# Substitutions in a minibinder against a bacterial transcriptional repressor

The target was a transcriptional repressor, or possibly one domain of it, from a Deltaproteobacteria bacterium. Its binding site comprised a β-strand, a neighboring helix and the loop joining them.

Target sequence: MNQLRMSKKSKQSPGLTNKQALVMNLLGKTKGPLSAYAILDQLHDSGFRGPVQVYRALEKLMELGLVHRLESLNAFVACQQRTCDHQSKKTIIFTICEICGSVQELVNNGLEHVVRSLEKDIDFLTNRSVIELKGICSTCKD

Starting binder, 65 residues: MITFKFEIKTENGLSIIVRVEGPNSPRSALRLILYILKEFFRKNGNGEDSDEAEREVRRMLRSLQ

Here is the predicted structure of the unmutated complex.
Amino acid sequence: MNQLRMSKKSKQSPGLTNKQALVMNLLGKTKGPLSAYAILDQLHDSGFRGPVQVYRALEKLMELGLVHRLESLNAFVACQQRTCDHQSKKTIIFTICEICGSVQELVNNGLEHVVRSLEKDIDFLTNRSVIELKGICSTCKD
Amino acid sequence: MITFKFEIKTENGLSIIVRVEGPNSPRSALRLILYILKEFFRKNGNGEDSDEAEREVRRMLRSLQ
């Protein structure tokens, strides 16, 4: 009985299809959030046939914690955390500049504790809690 | 899983959107949103914004019966 055949592993992101990697790279290089249609427009020469393929890639990237959806903008942003422990944090804060579109991802341990403590008290298990703060960043106030 | 959303604008013009994903339990979701807002305002806001946010969420809770 043959054992699992070993192939030389790439140093690229494991488990991503080519299309998923293209979307991930675009979002990682972009300074602001992009809608699915903006992603499609920028990647139309890369074999995407329509927005459904972009949404499928985004769904997988969000499942992996590599991409976040911004509800207030109906747009997507690459995860800014430097650790791979994205699934242990249920509470995420985003700041969104209404002028330049800059998005910053923040984690707050105090808020995380409040959410986890309350889940036990009210018997309500959240999948994710997101706070979006829309305002004007310090750069744009100057 | 269902998404619950609450939005409020502070006196300084900051828009705060709280989104919670969880089971279809609107009352529990609103209670969680309330405590998230209270913790947020405890560290980052003033009492007037916190009181307004609390009044709005409690009004929504009453509308659910």

All structures and binding effects described here were predicted by computation, and none is an experimental finding.

The binder's second strand paired with the target backbone from Asn127 to Lys134, while its first helix lay against a hydrophobic surface including target Leu111, Val114, Leu118 and Phe124. Each variant was made from, and compared with, the best design so far, called the baseline. Below, residues belong to the binder unless assigned to the target.

## p.Leu14Glu/p.Ile17Lys/p.Glu39Met

Under these substitutions, the predicted interface became far weaker. On the second strand, Leu14 had rested against target Leu133, and Ile17 against target Ser72, Glu132 and Lys134. Helical Glu39 had touched target Leu111 and Val114. The variant could not be placed reliably, so a penalty for charge beside target Leu133 was only an inference.

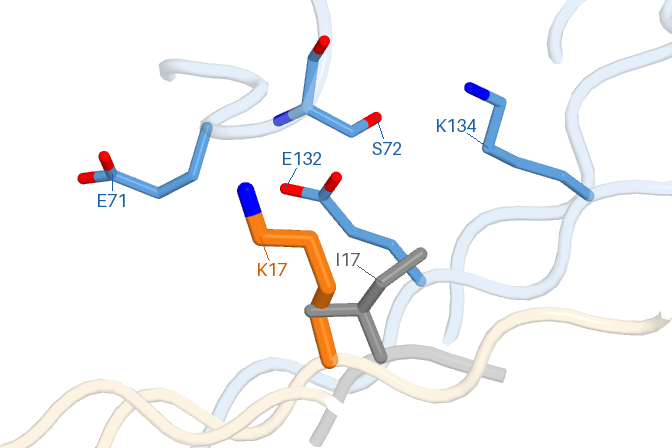
p.Ile17Lys beside target Glu71, Ser72, Glu132 and Lys134, with the old side chain gray, the new one orange and target residues blue. The close-ups each come from a single predicted structure, whose polar contacts are dashed; the description keeps to bonds found in a majority of the models.

## p.Lys5Glu/p.Glu21Asp/p.Ala29Ile

When introduced into the binder, this set greatly impaired predicted binding. Lys5, on the first strand, had grazed target Glu71. Glu21 had hydrogen-bonded to target Asn127 and Arg128, and helical Ala29 had met target Phe124. No dependable complex emerged; charge repulsion at position 5 or crowding at 29 may have contributed.

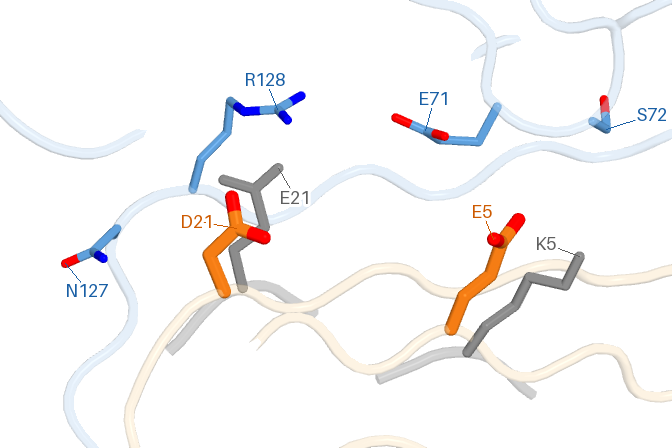
p.Glu21Asp/p.Lys5Glu with target Glu71, Ser72, Asn127 and Arg128.

## p.Ile17Pro/p.Ala29Gln/p.Arg31Leu

This combination was highly unfavorable for computed binding and left the binder's placement uncertain. Proline lacks an amide hydrogen, so it probably disrupted the backbone pairing between Ile17 and target Glu132. Glutamine also added polar bulk where Ala29 had met target Phe124. Arg31 had made no lasting contact.

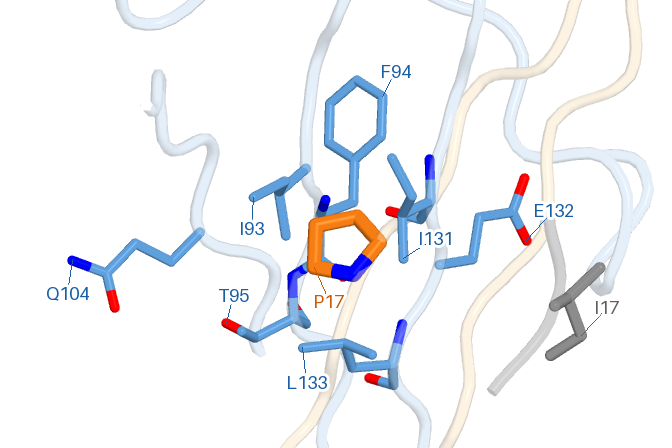
p.Ile17Pro, superimposed on the earlier design's pose, with target Ile131, Glu132 and Leu133.

## p.Ile16Val/p.Glu21Ser/p.Glu39Leu

With these substitutions in place, the binder was expected to bind far worse. Valine shortened the side chain facing target Leu133, serine shortened the one beside target Asn127, and leucine removed a charge near target Leu111 and Val114. Without a trustworthy bound structure, the cause remained unresolved.

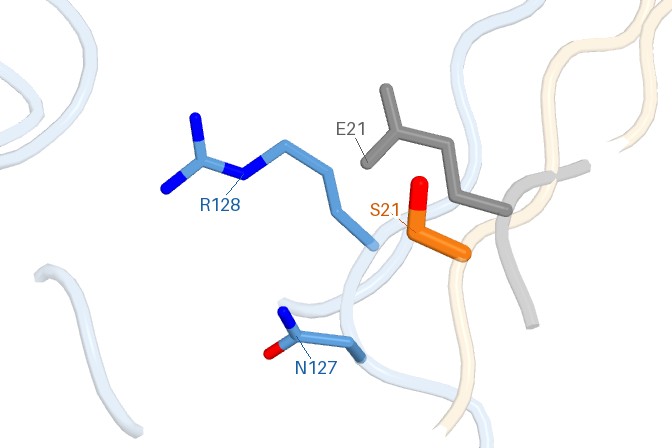
p.Glu21Ser with target Asn127 and Arg128.

## p.Ile17Val/p.Ser28Lys/p.Tyr35Leu

When this variant was modeled, the complex was stabilized, and it replaced the starting design as the baseline. Ser28, in the first helix, had touched only target Phe124. Lysine kept that contact and reached target Asp123, forming a salt bridge and a hydrogen bond to its backbone. Val17 lost packing but stayed paired with target Glu132, and Leu35 still met target Leu118. The lysine bonds were a plausible, though not isolated, source of the gain.

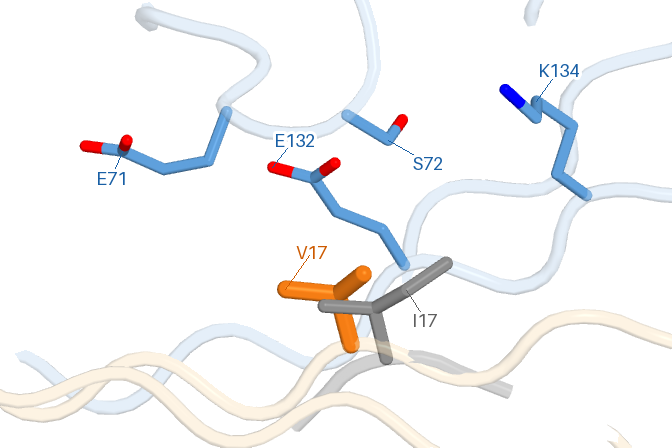
p.Ile17Val with target Glu71, Ser72, Glu132 and Lys134.

## p.Thr3Val/p.Val17Leu/p.Lys28Ser

Under these changes, the computed interface became weaker. Leu17 added packing against target Glu71, Ser72 and Glu132, but Ser28 held neither target Asp123 nor Phe124. Position 3 stayed outside the interface. The extra strand packing apparently could not compensate for losing lysine.

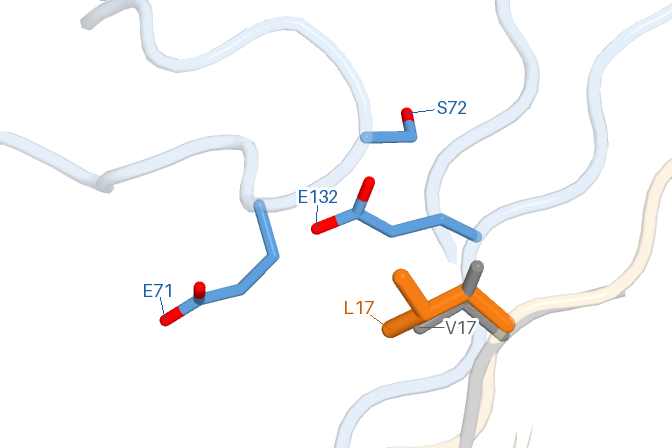
p.Val17Leu with target Glu71, Ser72 and Glu132.

## p.Ser15Thr/p.Gly22Ala/p.Leu35Ile

Introduced together, these substitutions improved predicted binding and were carried forward. Thr15, whose branched side chain suits a strand, preserved the backbone bond to target Lys134. Ala22 set a methyl group against target Phe124 and Thr126, which glycine had scarcely reached. Ile35 contacted target Val114 as well as Leu118. Meanwhile, Lys28 lost its salt bridge but gained packing and a hydrogen bond at target Ile122, suggesting that close fit mattered more than the charge pair.

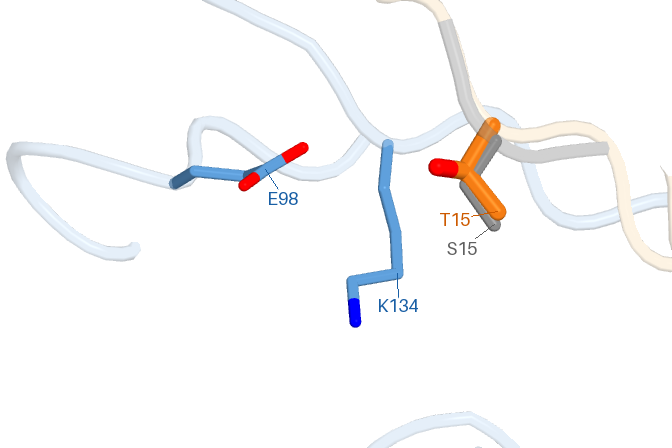
p.Ser15Thr with target Glu98 and Lys134.

## p.Lys5Ile/p.Leu14Val/p.Leu64Ile

This set was roughly neutral for modeled binding and was not retained. Val14 maintained the contact with target Leu133, suggesting that a smaller hydrophobic residue sufficed. Ile5 gained contact with target Glu71, while position 64, in the second helix, remained off the interface.

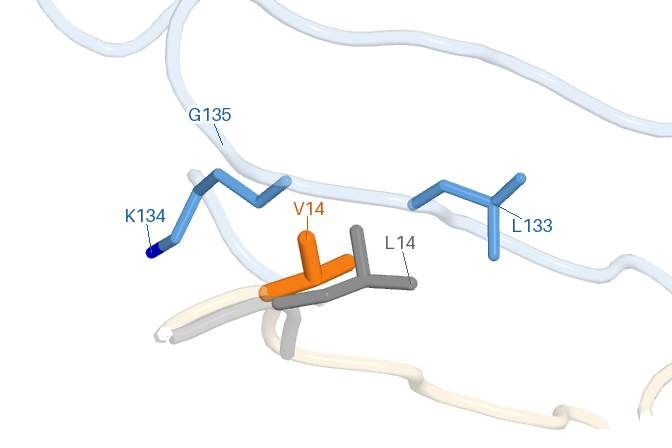
p.Leu14Val with target Leu133, Lys134 and Gly135.

## p.Pro23Glu/p.Ile35Leu/p.Glu56His

With these changes, the binder was predicted to bind far worse. Replacing the loop residue Pro23 removed its packing against target Phe124, and Leu35 fell short of target Val114. Ala22 also lost target Thr126, and Lys28 lost target Ile122, suggesting a looser fit around the target loop. Position 56 had no persistent contact before or after.

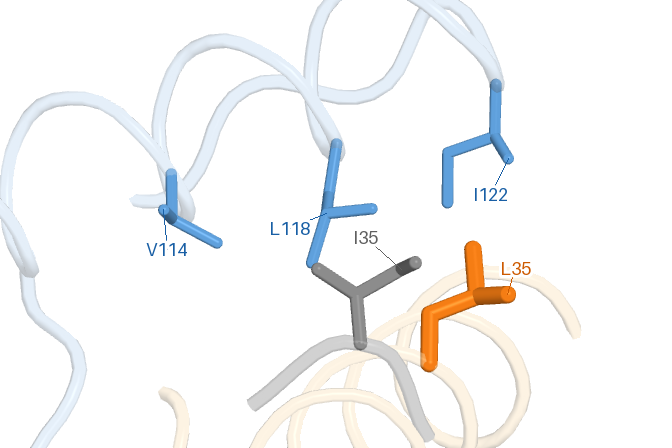
p.Ile35Leu with target Val114, Leu118 and Ile122.

## p.Pro23Glu/p.Ile35Leu/p.Glu39His

When this combination was modeled, the complex was destabilized. The same contacts around the target loop disappeared, and His39 touched only target Val114, whereas glutamate had also covered target Gly110 and Leu111. The repeated decline implicated the shared p.Pro23Glu/p.Ile35Leu pair without separating its members.

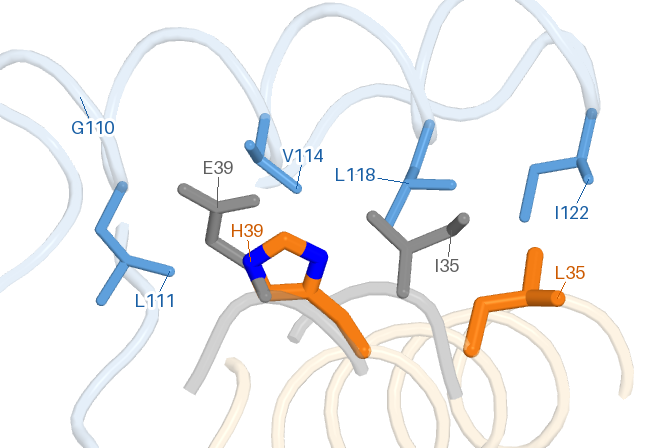
p.Glu39His/p.Ile35Leu with target Gly110, Leu111, Val114 and Leu118.

## p.Leu34Ala/p.Glu39Tyr/p.Lys43Ala

Under these substitutions, the predicted interface became neither appreciably stronger nor weaker, and the baseline stood. Tyr39 preserved packing against target Gly110, Leu111 and Val114 and added a hydrogen bond to target Asn108, without net benefit. The alanines replaced side chains with little or no target contact.

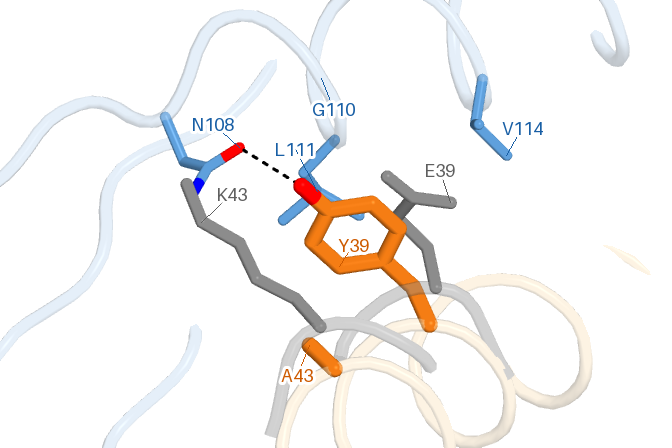
p.Glu39Tyr/p.Lys43Ala with target Asn108, Gly110, Leu111 and Val114.

## p.Arg19Glu/p.Ala22Ser/p.Glu39Lys

Once introduced, this set severely impaired computed binding, leaving no reliable complex. Arg19, on the pairing strand, had formed a salt bridge with target Glu71, which glutamate would probably repel. Serine also added polarity where Ala22 had met target Phe124, and lysine reversed the charge facing the target helix, so no single cause could be assigned.

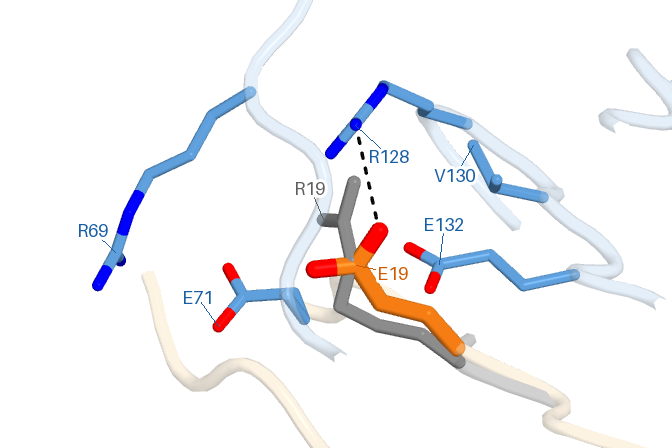
p.Arg19Glu with target Arg69, Glu71, Arg128, Val130 and Glu132.

## p.Lys5Ile/p.Arg31Leu/p.Phe40Leu

This variant was favorable for predicted binding and became the baseline. In the first helix, Phe40 had contacted target Leu133; Leu40 reached target Ile93 too, perhaps because an aliphatic side chain fitted between them better than a flat ring. Ile5 and Leu31 only brushed target Glu71 and Leu118, respectively. The contacts pointed toward Leu40, although it was not tested alone.

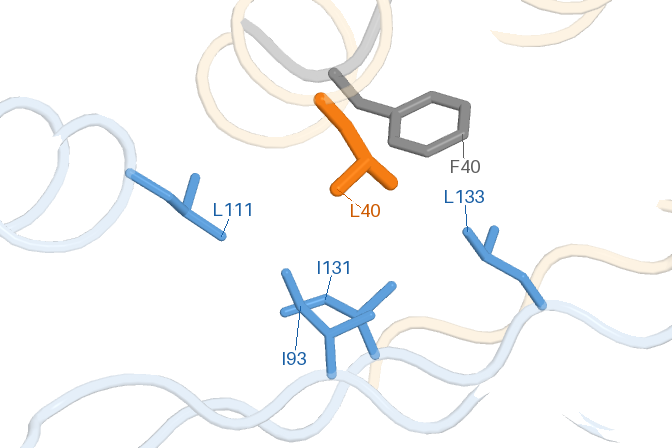
p.Phe40Leu with target Ile93, Leu111, Ile131 and Leu133.

## p.Arg19Val/p.Lys28Arg/p.Glu39Asp

Carrying these substitutions, the binder was expected to bind worse. Val19 kept the backbone bond to target Val130 but could not form a salt bridge with target Glu71. The shorter Asp39 reached only target Leu111. Because Arg28 reproduced lysine's contacts, the other two changes were the likelier causes.

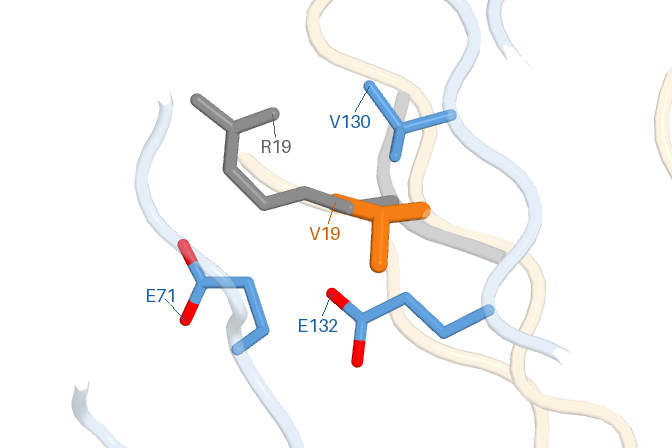
p.Arg19Val with target Glu71, Val130 and Glu132.

## p.Gly13Arg/p.Lys28Arg/p.Leu32Trp

When this set was modeled, the stability of the complex was essentially unaffected, and the baseline was kept. Arg13, on the second strand, formed a new salt bridge with target Glu98. Helical Trp32 retained leucine's contacts with target Val115 and Leu118, extended to target Phe124, Thr126 and Ser129, and hydrogen-bonded to target Glu119. However, Arg28 lacked the hydrogen bond to target Ile122, and Ile35 lost target Val114. Gains and losses may have canceled.

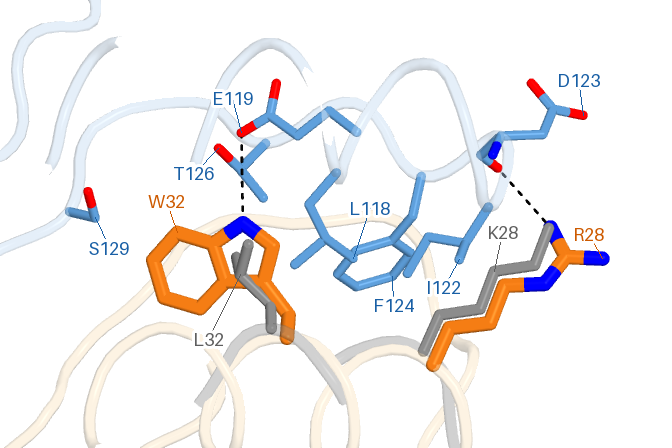
p.Leu32Trp/p.Lys28Arg with target Leu118, Glu119, Ile122, Asp123 and Phe124.

## p.Met1Gly/p.Glu39His/p.Glu48Arg

Under these changes, the modeled interface became weaker. Gly1 gave up methionine's contact with target Asn127. His39 hydrogen-bonded to the backbone of target Leu111 but lost target Val114, and neighboring Leu40 parted from target Ile93 and Leu133. With position 48 off the interface, disturbed packing at this end of the first helix was a plausible explanation.

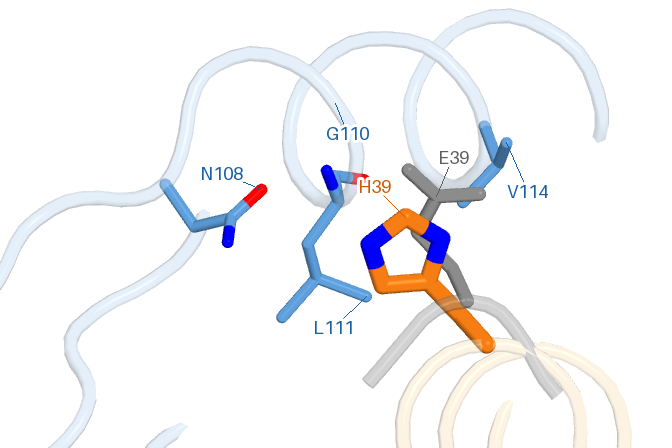
p.Glu39His with target Asn108, Gly110, Leu111 and Val114.

## p.Met1Leu/p.Val18Tyr/p.Val20Thr

When introduced, these substitutions had little effect on predicted binding and were not adopted. On the pairing strand, Tyr18 and Thr20 kept their respective contacts with target Ile131 and Thr126, and both reached target Ser129. Thr20 also hydrogen-bonded to target Ser129 and the Asn127 backbone. Possibly offsetting this, position 1 lost target Asn127 and Leu40 lost target Ile93.

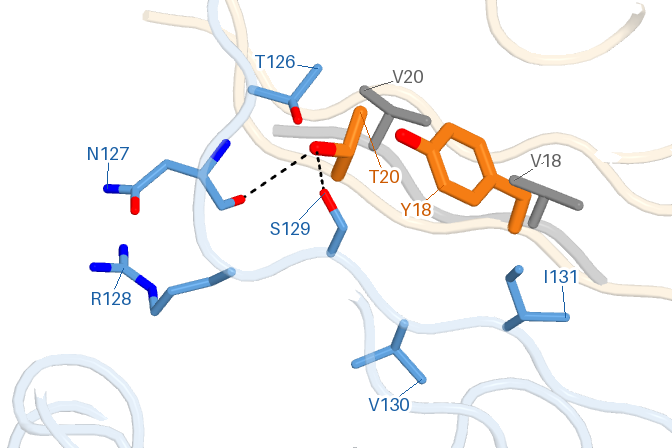
p.Val20Thr/p.Val18Tyr with target Thr126, Asn127, Ser129 and Ile131.

## The resulting design

The best design carried p.Lys5Ile/p.Ser15Thr/p.Ile17Val/p.Gly22Ala/p.Ser28Lys/p.Arg31Leu/p.Tyr35Ile/p.Phe40Leu. It had a confidently modeled interface and was predicted to bind far better than the starting binder.

Final sequence: MITFIFEIKTENGLTIVVRVEAPNSPRKALLLILIILKELFRKNGNGEDSDEAEREVRRMLRSLQ

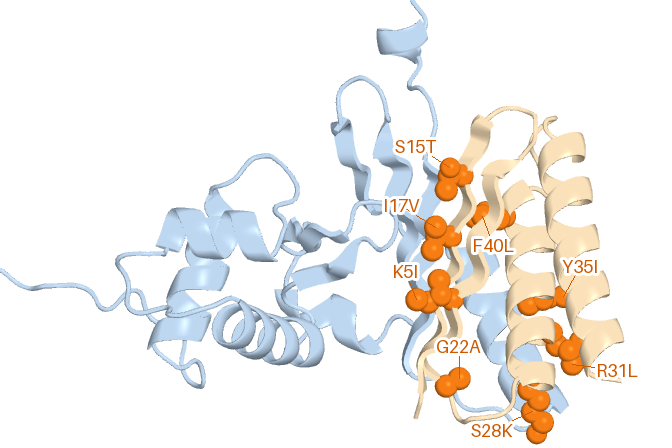
The final complex, with the target pale blue, the binder pale orange and side chains differing from the start as orange spheres.

## What the target asked of a binder

Because substitutions came in groups, preferences at single positions remained inferences. The predictions favored a strand paired with the target backbone through positions 15, 17, 19 and 21, with hydrophobic residues at 14 and 16 against target Leu133 and arginine at 19 opposite target Glu71. Around target Phe124, they favored compact, nonpolar Ala22, Pro23 and Ala29, plus a long, basic side chain at 28 reaching the backbone of target Ile122 and Asp123. Along the helix, they favored hydrophobic residues at 32 and 36, isoleucine at 35, leucine at 40, and a residue at 39 spanning target Leu111 and Val114, as glutamate and tyrosine did.

The predictions disfavored variants with proline in the pairing strand, glutamate at 14, 19 or 23, bulk at 29, or reduced coverage at 39. Additional contacts alone did not ensure better predicted binding, particularly when existing packing was lost.